How does a small helical protein grip a surface where greasy and charged groups sit side by side? This site, on an IPExxxVDY family protein from Bacteroidota, mixes an aromatic ring and aliphatic side chains with charges and a stretch of loop. A binder has to cover the nonpolar parts without leaving polar groups stranded away from water.

The target sequence: MRNSQKITRIHLSVNEQDFPVVFGIVTPDPDYKLSLKLNKKLNISLRNTNPVEFRDDESNMFIFSKFADTSSSPDSIFQLVSNRSGKNFLLKKLKNIDYLLIINDPGKNIRPENVLLQLREIESVTGVFNIEFKTLKDRNLKYLV

The starting design, a 63-residue minibinder: SVEEAEDEAEELAKSYRESGIDDEEAQETYEDLDELLDLNPTAKSLDHAIKDLREAIERARSQ

Structure prediction before any mutation:
Amino acid sequence: MRNSQKITRIHLSVNEQDFPVVFGIVTPDPDYKLSLKLNKKLNISLRNTNPVEFRDDESNMFIFSKFADTSSSPDSIFQLVSNRSGKNFLLKKLKNIDYLLIINDPGKNIRPENVLLQLREIESVTGVFNIEFKTLKDRNLKYLV
Amino acid sequence: SVEEAEDEAEELAKSYRESGIDDEEAQETYEDLDELLDLNPTAKSLDHAIKDLREAIERARSQ
């Protein structure tokens, strides 16, 4: 019974077509200051976690800081990832973006338009853009789970 | 090491609390450092926050 396989096509409610809500943030703030301000503004608990790390084809090491909150809401995961490390960019097609705020919200409890307005209220934030990952073609998207 | 940076941050925070400095920028910078200690900080982020608070204290004392 447990091992039976059905050839029936199953429509999954959550798949690669349900991309996270993503905001690009422009600010002179260092990552920890932005994280503190986001925690207060969005009532979340971003904490420093393992960075995004990888090597390119020439064995150059790249490290981009990450803060995450997996506990403030049972249905939502918040991640703040630096898009810049020195002269390097995680998503090279987004050269004017300092940070990516990535919100996995499968329950649709987050209203993106409200988050956008909240982010723009932060005094040190000089730009906020809703970014459509589904249309962004960058090979490094695979590091942003 | 992050442990050395945490010790320095705690020492600086204590010194600030005992200083009697009444300055809005210094207080805000202190609160950022104190809150950062609870966010699993890196040594780099602590060094930055420590530097910011030392500079804010210096500015406050020069007035």

All structures and outcomes here are computed, so no statement about binding rests on an experiment. Each mutant is built on the baseline, the best design so far, and compared with it. Swaps are always in the binder.

## Leu36Gln

What happens when Leu36Gln puts an amide into the binder's second helix?

Prediction: The mutant ranks worse. Binder Leu36 rests against the target's Tyr32, and with glutamine the complex has no reliable placement. A polar tip is probably a poorer partner for that ring than leucine's hydrocarbon branch.

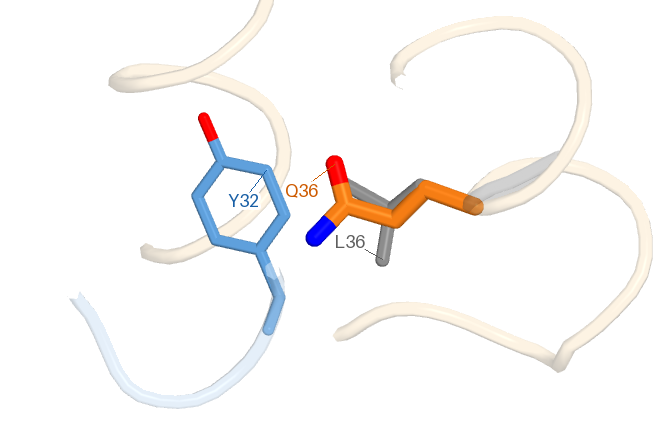
Leu36Gln overlaid on the baseline pose near target Tyr32, with the old side chain gray, the new one orange and the target blue. Only one of the repeated predictions is pictured each time, with dashes for its possible hydrogen bonds; the text goes by what most predictions agree on, which may be fewer bonds.

## Glu35Arg/Leu39Phe/Ala49Phe

How does the binder take a charge reversal and two new rings, Glu35Arg/Leu39Phe/Ala49Phe?

Prediction: Predicted affinity falls sharply. In the baseline, Glu35 forms a salt bridge with target Lys40, Leu39 lies against target Leu36 and Arg47, and Ala49 meets target Tyr32. The mutant's pose is uncertain. Charge repulsion or crowding could be responsible, but the swaps cannot be separated.

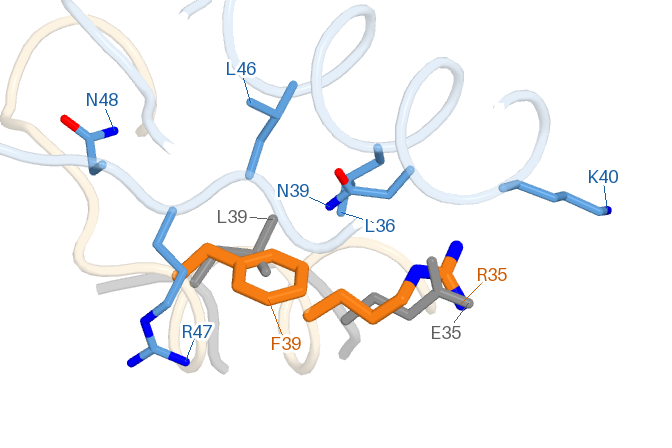
Leu39Phe and Glu35Arg, with target Leu36, Lys40, Arg47 and Asn48.

## Leu36Phe/Asp38Glu/Asp52Asn

What comes of Leu36Phe/Asp38Glu/Asp52Asn, which spans the second and third helices?

Prediction: This mutant ranks far worse, with no dependable docking arrangement. It enlarges the leucine beside target Tyr32, lengthens a residue whose backbone hydrogen-bonds to target Arg47, and removes the charge that pairs with target Lys33. Any of these might contribute.

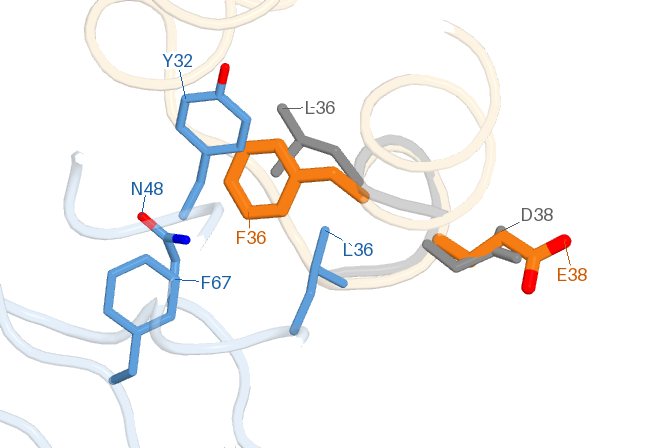
Leu36Phe and Asp38Glu near target Tyr32, Leu36, Asn48 and Phe67.

## Leu39Tyr

What does Leu39Tyr do in the loop between those helices?

Prediction: The modelled interaction gets much weaker. Binder Leu39 tucks its side chain against target Leu36 and Arg47 while making a main-chain hydrogen bond with target Asn48. Tyrosine leaves the pose unresolved, suggesting that a long, rigid ring cannot fit while the backbone keeps that bond.

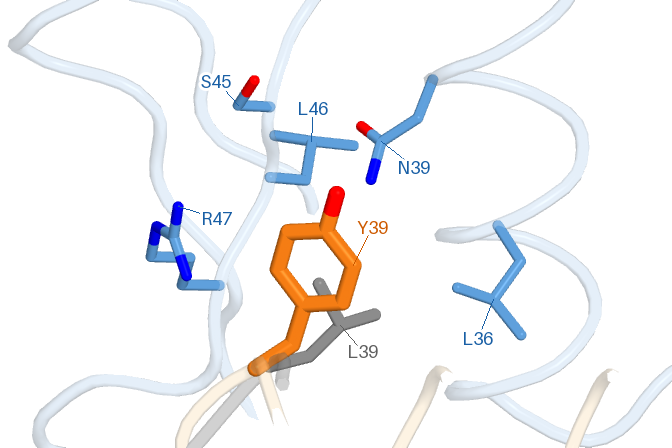
Leu39Tyr among target Leu36, Asn39, Leu46 and Arg47.

## Leu39Phe/Ser45Leu/Asp52Arg

How does Leu39Phe/Ser45Leu/Asp52Arg compare, with one swap in the loop and two in the third helix?

Prediction: It ranks far below the baseline, and its position on the target is unclear. Besides putting a ring at binder position 39, it enlarges the serine touching target Tyr32 and turns the acidic partner of target Lys33 positive. The result fits a dislike of rings at 39 without isolating it.

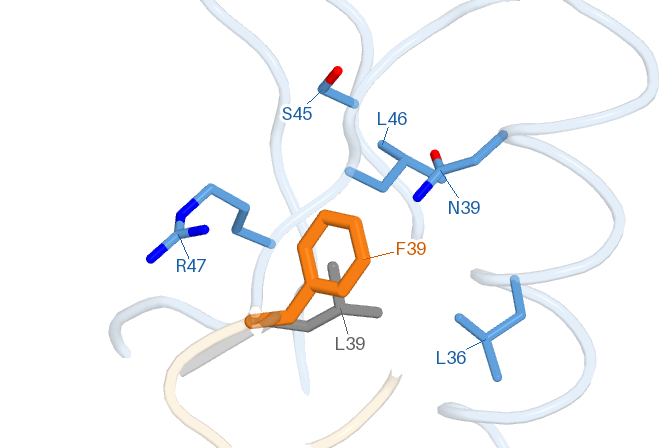
Leu39Phe overlaid on the baseline pose, with target Leu36, Asn39, Leu46 and Arg47.

## Thr29Glu/Asp52His/Ala60Tyr

What if Thr29Glu/Asp52His/Ala60Tyr adds an acid to the second helix, removes one from the third and introduces a ring near the end?

Prediction: Predicted affinity rises greatly, and all three swaps enter the baseline. Thr29 had no lasting contact, whereas Glu29 forms a salt bridge with target Lys33. Binder Asp32 now pairs with that lysine too. His52 gives up the bridge that Asp52 made, Tyr60 stays clear of the target, and binder Leu39 loses its packing against target Arg47.

Lys33 may be better served by acids on the second helix, though no single swap can claim the gain.

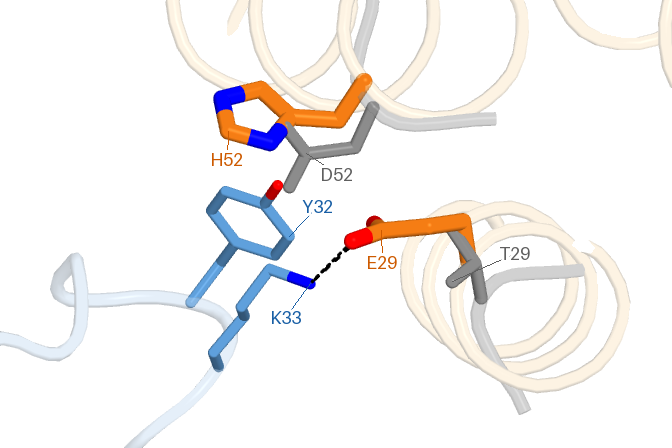
Asp52His and Thr29Glu around target Tyr32 and Lys33.

## Thr42Ser

Does it matter if Thr42Ser takes a methyl group out of the binder's loop?

Prediction: The mutant ranks better and becomes the baseline. Threonine and serine both merely graze target Asn48, so the contacts do not explain the improvement.

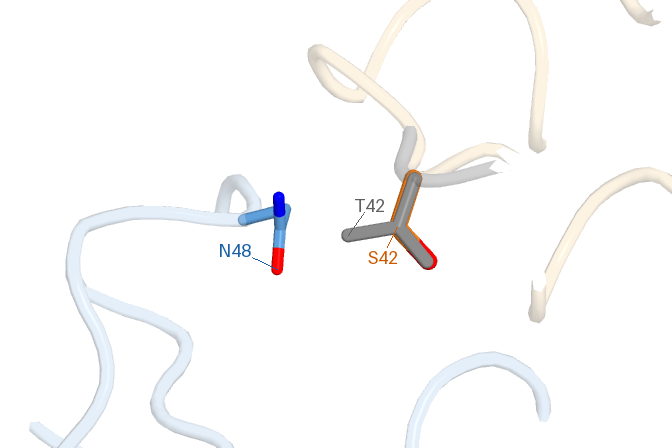
Thr42Ser beside target Asn48.

## Glu29Gln/Glu35Val/Asn40Phe

What is the effect of replacing two acids and a loop amide in Glu29Gln/Glu35Val/Asn40Phe?

Prediction: The modelled interaction weakens greatly, and no trustworthy pose emerges. Glutamine and valine cannot make the salt bridges that the binder's glutamates form with target Lys33 and Lys40. Phenylalanine lacks the amide with which binder Asn40 hydrogen-bonds to the backbone of target Asn48. Which loss matters most is unknown.

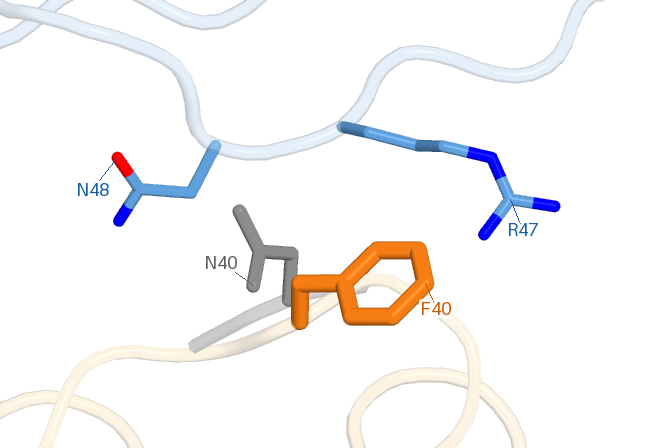
Asn40Phe near target Arg47 and Asn48.

## Glu35Ile/Pro41Ser/Ala49Leu

How do two branched hydrocarbons and a more flexible loop fare in Glu35Ile/Pro41Ser/Ala49Leu?

Prediction: The mutant ranks much worse, and its binding mode is uncertain. Binder Glu35 both touches target Leu36 and pairs with target Lys40, and isoleucine could do only the first job. Pro41 just brushes target Asn48 but may stiffen the loop, while leucine at 49 could crowd target Tyr32.

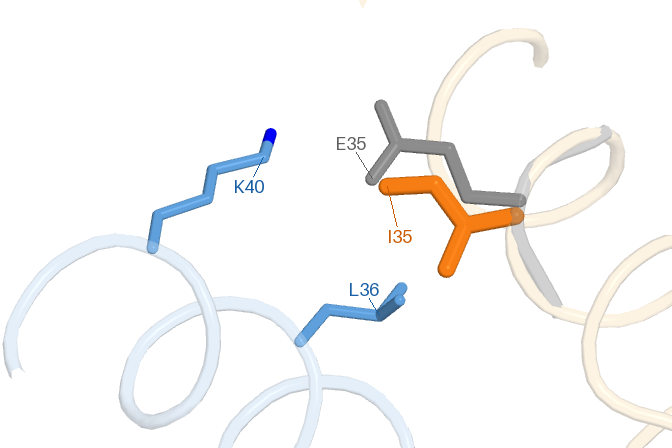
Glu35Ile overlaid on the baseline pose, with target Leu36 and Lys40.

## Leu36Ala/Asp38Gly/Leu39Phe

What happens when Leu36Ala/Asp38Gly/Leu39Phe shrinks two side chains and enlarges a neighbor?

Prediction: Predicted affinity drops steeply, with no settled pose. Alanine offers target Tyr32 much less surface than leucine, and phenylalanine again replaces the leucine lying against target Leu36. Binder Asp38 only skims target Arg47, but glycine could loosen the helix end. These remain competing explanations.

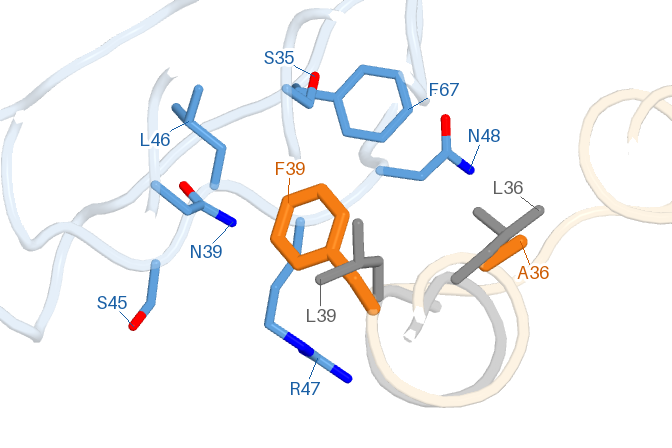
Leu39Phe and Leu36Ala overlaid on the baseline pose, with target Leu46, Arg47, Asn48 and Phe67.

## Leu39Tyr/Asn40Asp/His48Arg

Where does Leu39Tyr/Asn40Asp/His48Arg land, with a ring and two new charges?

Prediction: It ranks far worse and cannot be placed reliably. Leu39Tyr was already costly alone on the starting design. In addition, aspartate removes the side-chain hydrogen-bond donor of binder Asn40, beside target Asn48, and arginine replaces the histidine nestled against target Pro30 and Tyr32.

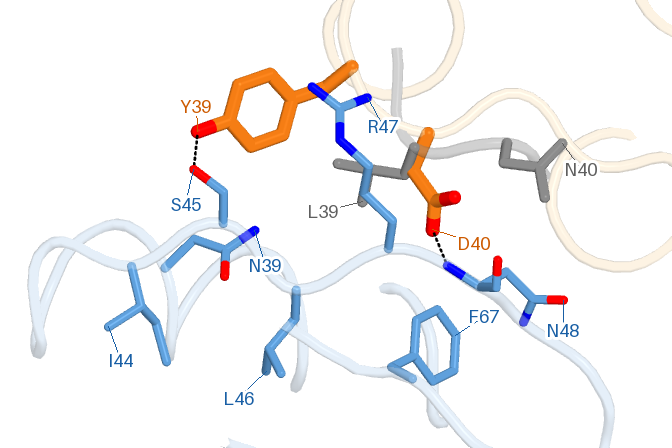
Leu39Tyr and Asn40Asp, with target Asn39, Leu46, Arg47, Asn48 and Phe67.

## Asp32Thr

What changes when Asp32Thr puts a small neutral residue in the second helix?

Prediction: The ranking is essentially unchanged, and the baseline keeps Asp32. Aspartate pairs with target Lys33 and touches target Leu36, whereas threonine rests against target Tyr32 and Lys33. The new packing may offset the lost salt bridge, especially with binder Glu29 available to the lysine.

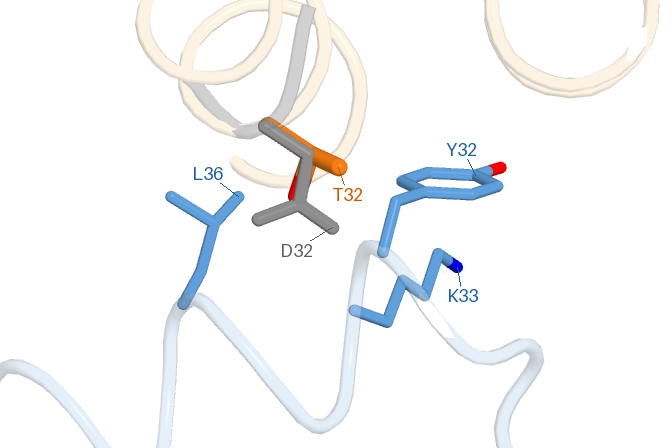
Asp32Thr with target Tyr32, Lys33 and Leu36.

## Asp32Glu

And what about Asp32Glu, which keeps the charge and adds a methylene?

Prediction: The modelled interaction becomes far weaker. Glutamate still bridges to target Lys33 and touches target Leu36, and it adds packing against the lysine, so the contacts do not account for the drop. Since threonine is tolerated, length may matter more than charge here.

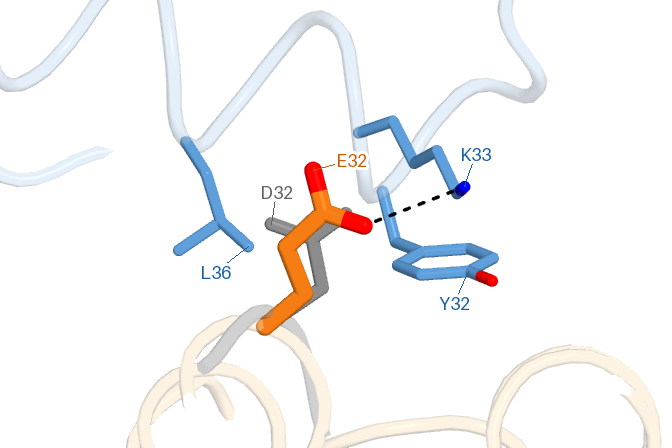
Asp32Glu with target Tyr32, Lys33 and Leu36.

## Leu36Asn

How does Leu36Asn, a polar residue of roughly leucine's shape, perform?

Prediction: Predicted affinity falls a long way. Where leucine lay against target Tyr32, asparagine yields no credible pose. Together with the glutamine result, this suggests that binder position 36 needs a nonpolar surface.

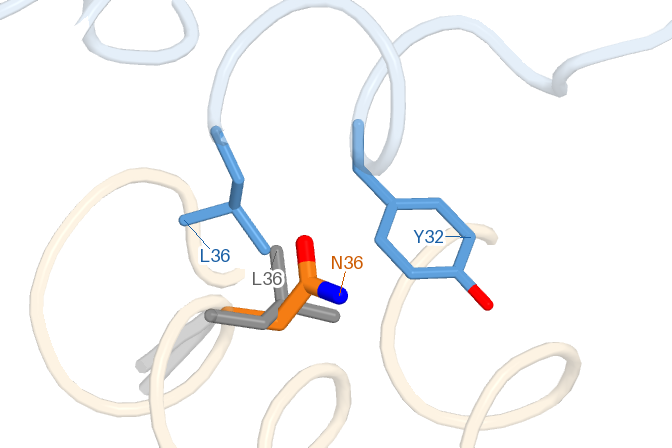
Leu36Asn overlaid on the baseline pose, with target Tyr32 and Leu36.

## Glu35Tyr/Leu36Phe/His48Tyr

What does the aromatic trio Glu35Tyr/Leu36Phe/His48Tyr bring?

Prediction: The mutant ranks far lower, and its docking is ambiguous. It removes the acid that pairs with target Lys40 and enlarges both the leucine and the histidine that touch target Tyr32. Crowding is plausible, though no one ring can be blamed.

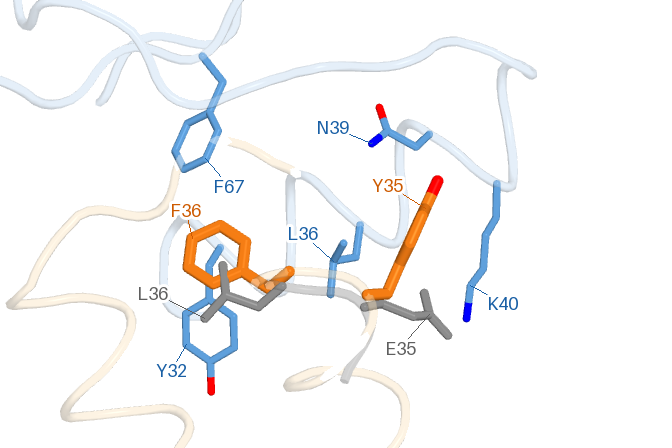
Leu36Phe and Glu35Tyr, with target Tyr32, Leu36, Lys40 and Phe67.

## Ser45Gln

What follows when Ser45Gln lengthens a polar side chain in the third helix?

Prediction: The modelled interaction gets stronger, and Gln45 joins the baseline. Serine touched only target Tyr32. Glutamine keeps that contact, reaches target Asp31 and Phe67, and hydrogen-bonds to target Asp31 and Asn48. The backbone of binder Ala49 also gains a hydrogen bond to Tyr32. Glutamine probably suits this mixed patch because its methylenes can pack while its amide finds polar partners.

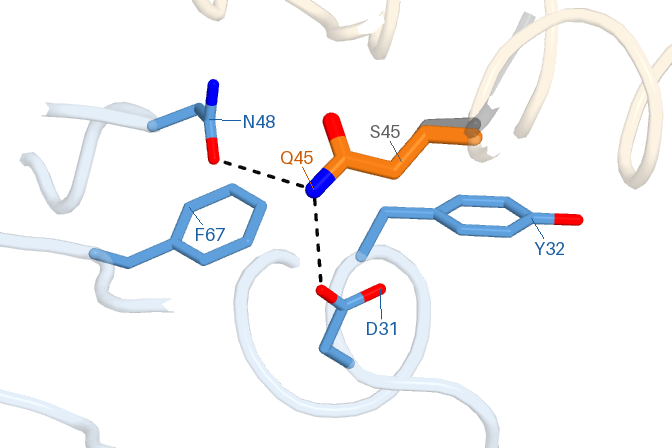
Ser45Gln among target Asp31, Tyr32, Asn48 and Phe67.

## Arg17Lys/His48Gln/Ser62Asn

How does Arg17Lys/His48Gln/Ser62Asn, touching the first and third helices, compare?

Prediction: It ranks about level, so the baseline stands. Binder positions 17 and 62 make no persistent target contact before or after. His48 lay against target Pro30 and Tyr32 and hydrogen-bonded to the tyrosine, while Gln48 only brushes those residues and target Asp31. Binder Gln45 also stops packing against Tyr32. The contacts leave it unclear why these losses cost so little.

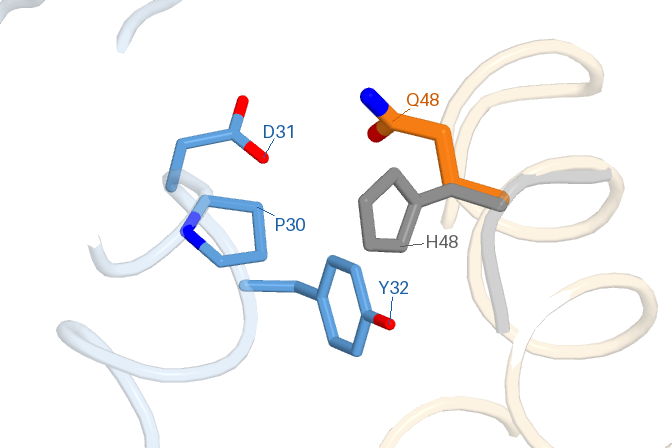
His48Gln beside target Pro30, Asp31 and Tyr32.

## What the target wants

The best design carries Thr29Glu/Thr42Ser/Ser45Gln/Asp52His/Ala60Tyr. It ranks far better than the start, and its interface is predicted with confidence.

Its sequence: SVEEAEDEAEELAKSYRESGIDDEEAQEEYEDLDELLDLNPSAKQLDHAIKHLREAIERYRSQ

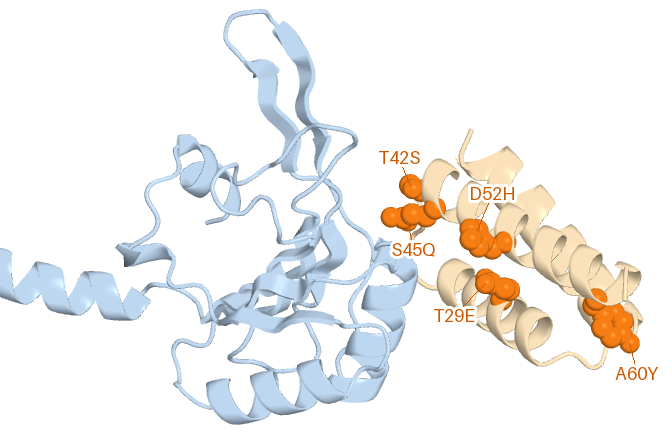
The final complex, with the target pale blue, the binder pale orange and the side chains that differ from the start as orange spheres.

The predictions favor leucine at binder position 36, against target Tyr32, and at 39, against target Leu36, Arg47 and Phe67. Binder Ala49 and His48 also cover Tyr32, although a mutant with glutamine at 48 holds its rank. Binder position 45 benefits from glutamine, which combines packing with hydrogen bonds to target Asp31 and Asn48.

In and beside the loop, the favored design hydrogen-bonds to target Arg47 and Asn48 through the backbone of binder residues 38 to 40 and the amide of Asn40. Serine is preferred to threonine at 42, for reasons that remain unclear.

Target Lys33 is met by binder Glu29 and Asp32, an arrangement that arose with several swaps at once. Position 32 appears to need a short side chain, either aspartate or threonine. Binder Glu35 ends up touching target Leu36 without its earlier salt bridge to Lys40, and it was only ever replaced alongside other residues.

The clearest things to avoid, by these predictions, are amides at binder position 36, tyrosine at 39 and glutamate at 32. Phenylalanine at 36 or 39 and larger residues at 49 also look unfavorable, though that evidence comes only from combined swaps.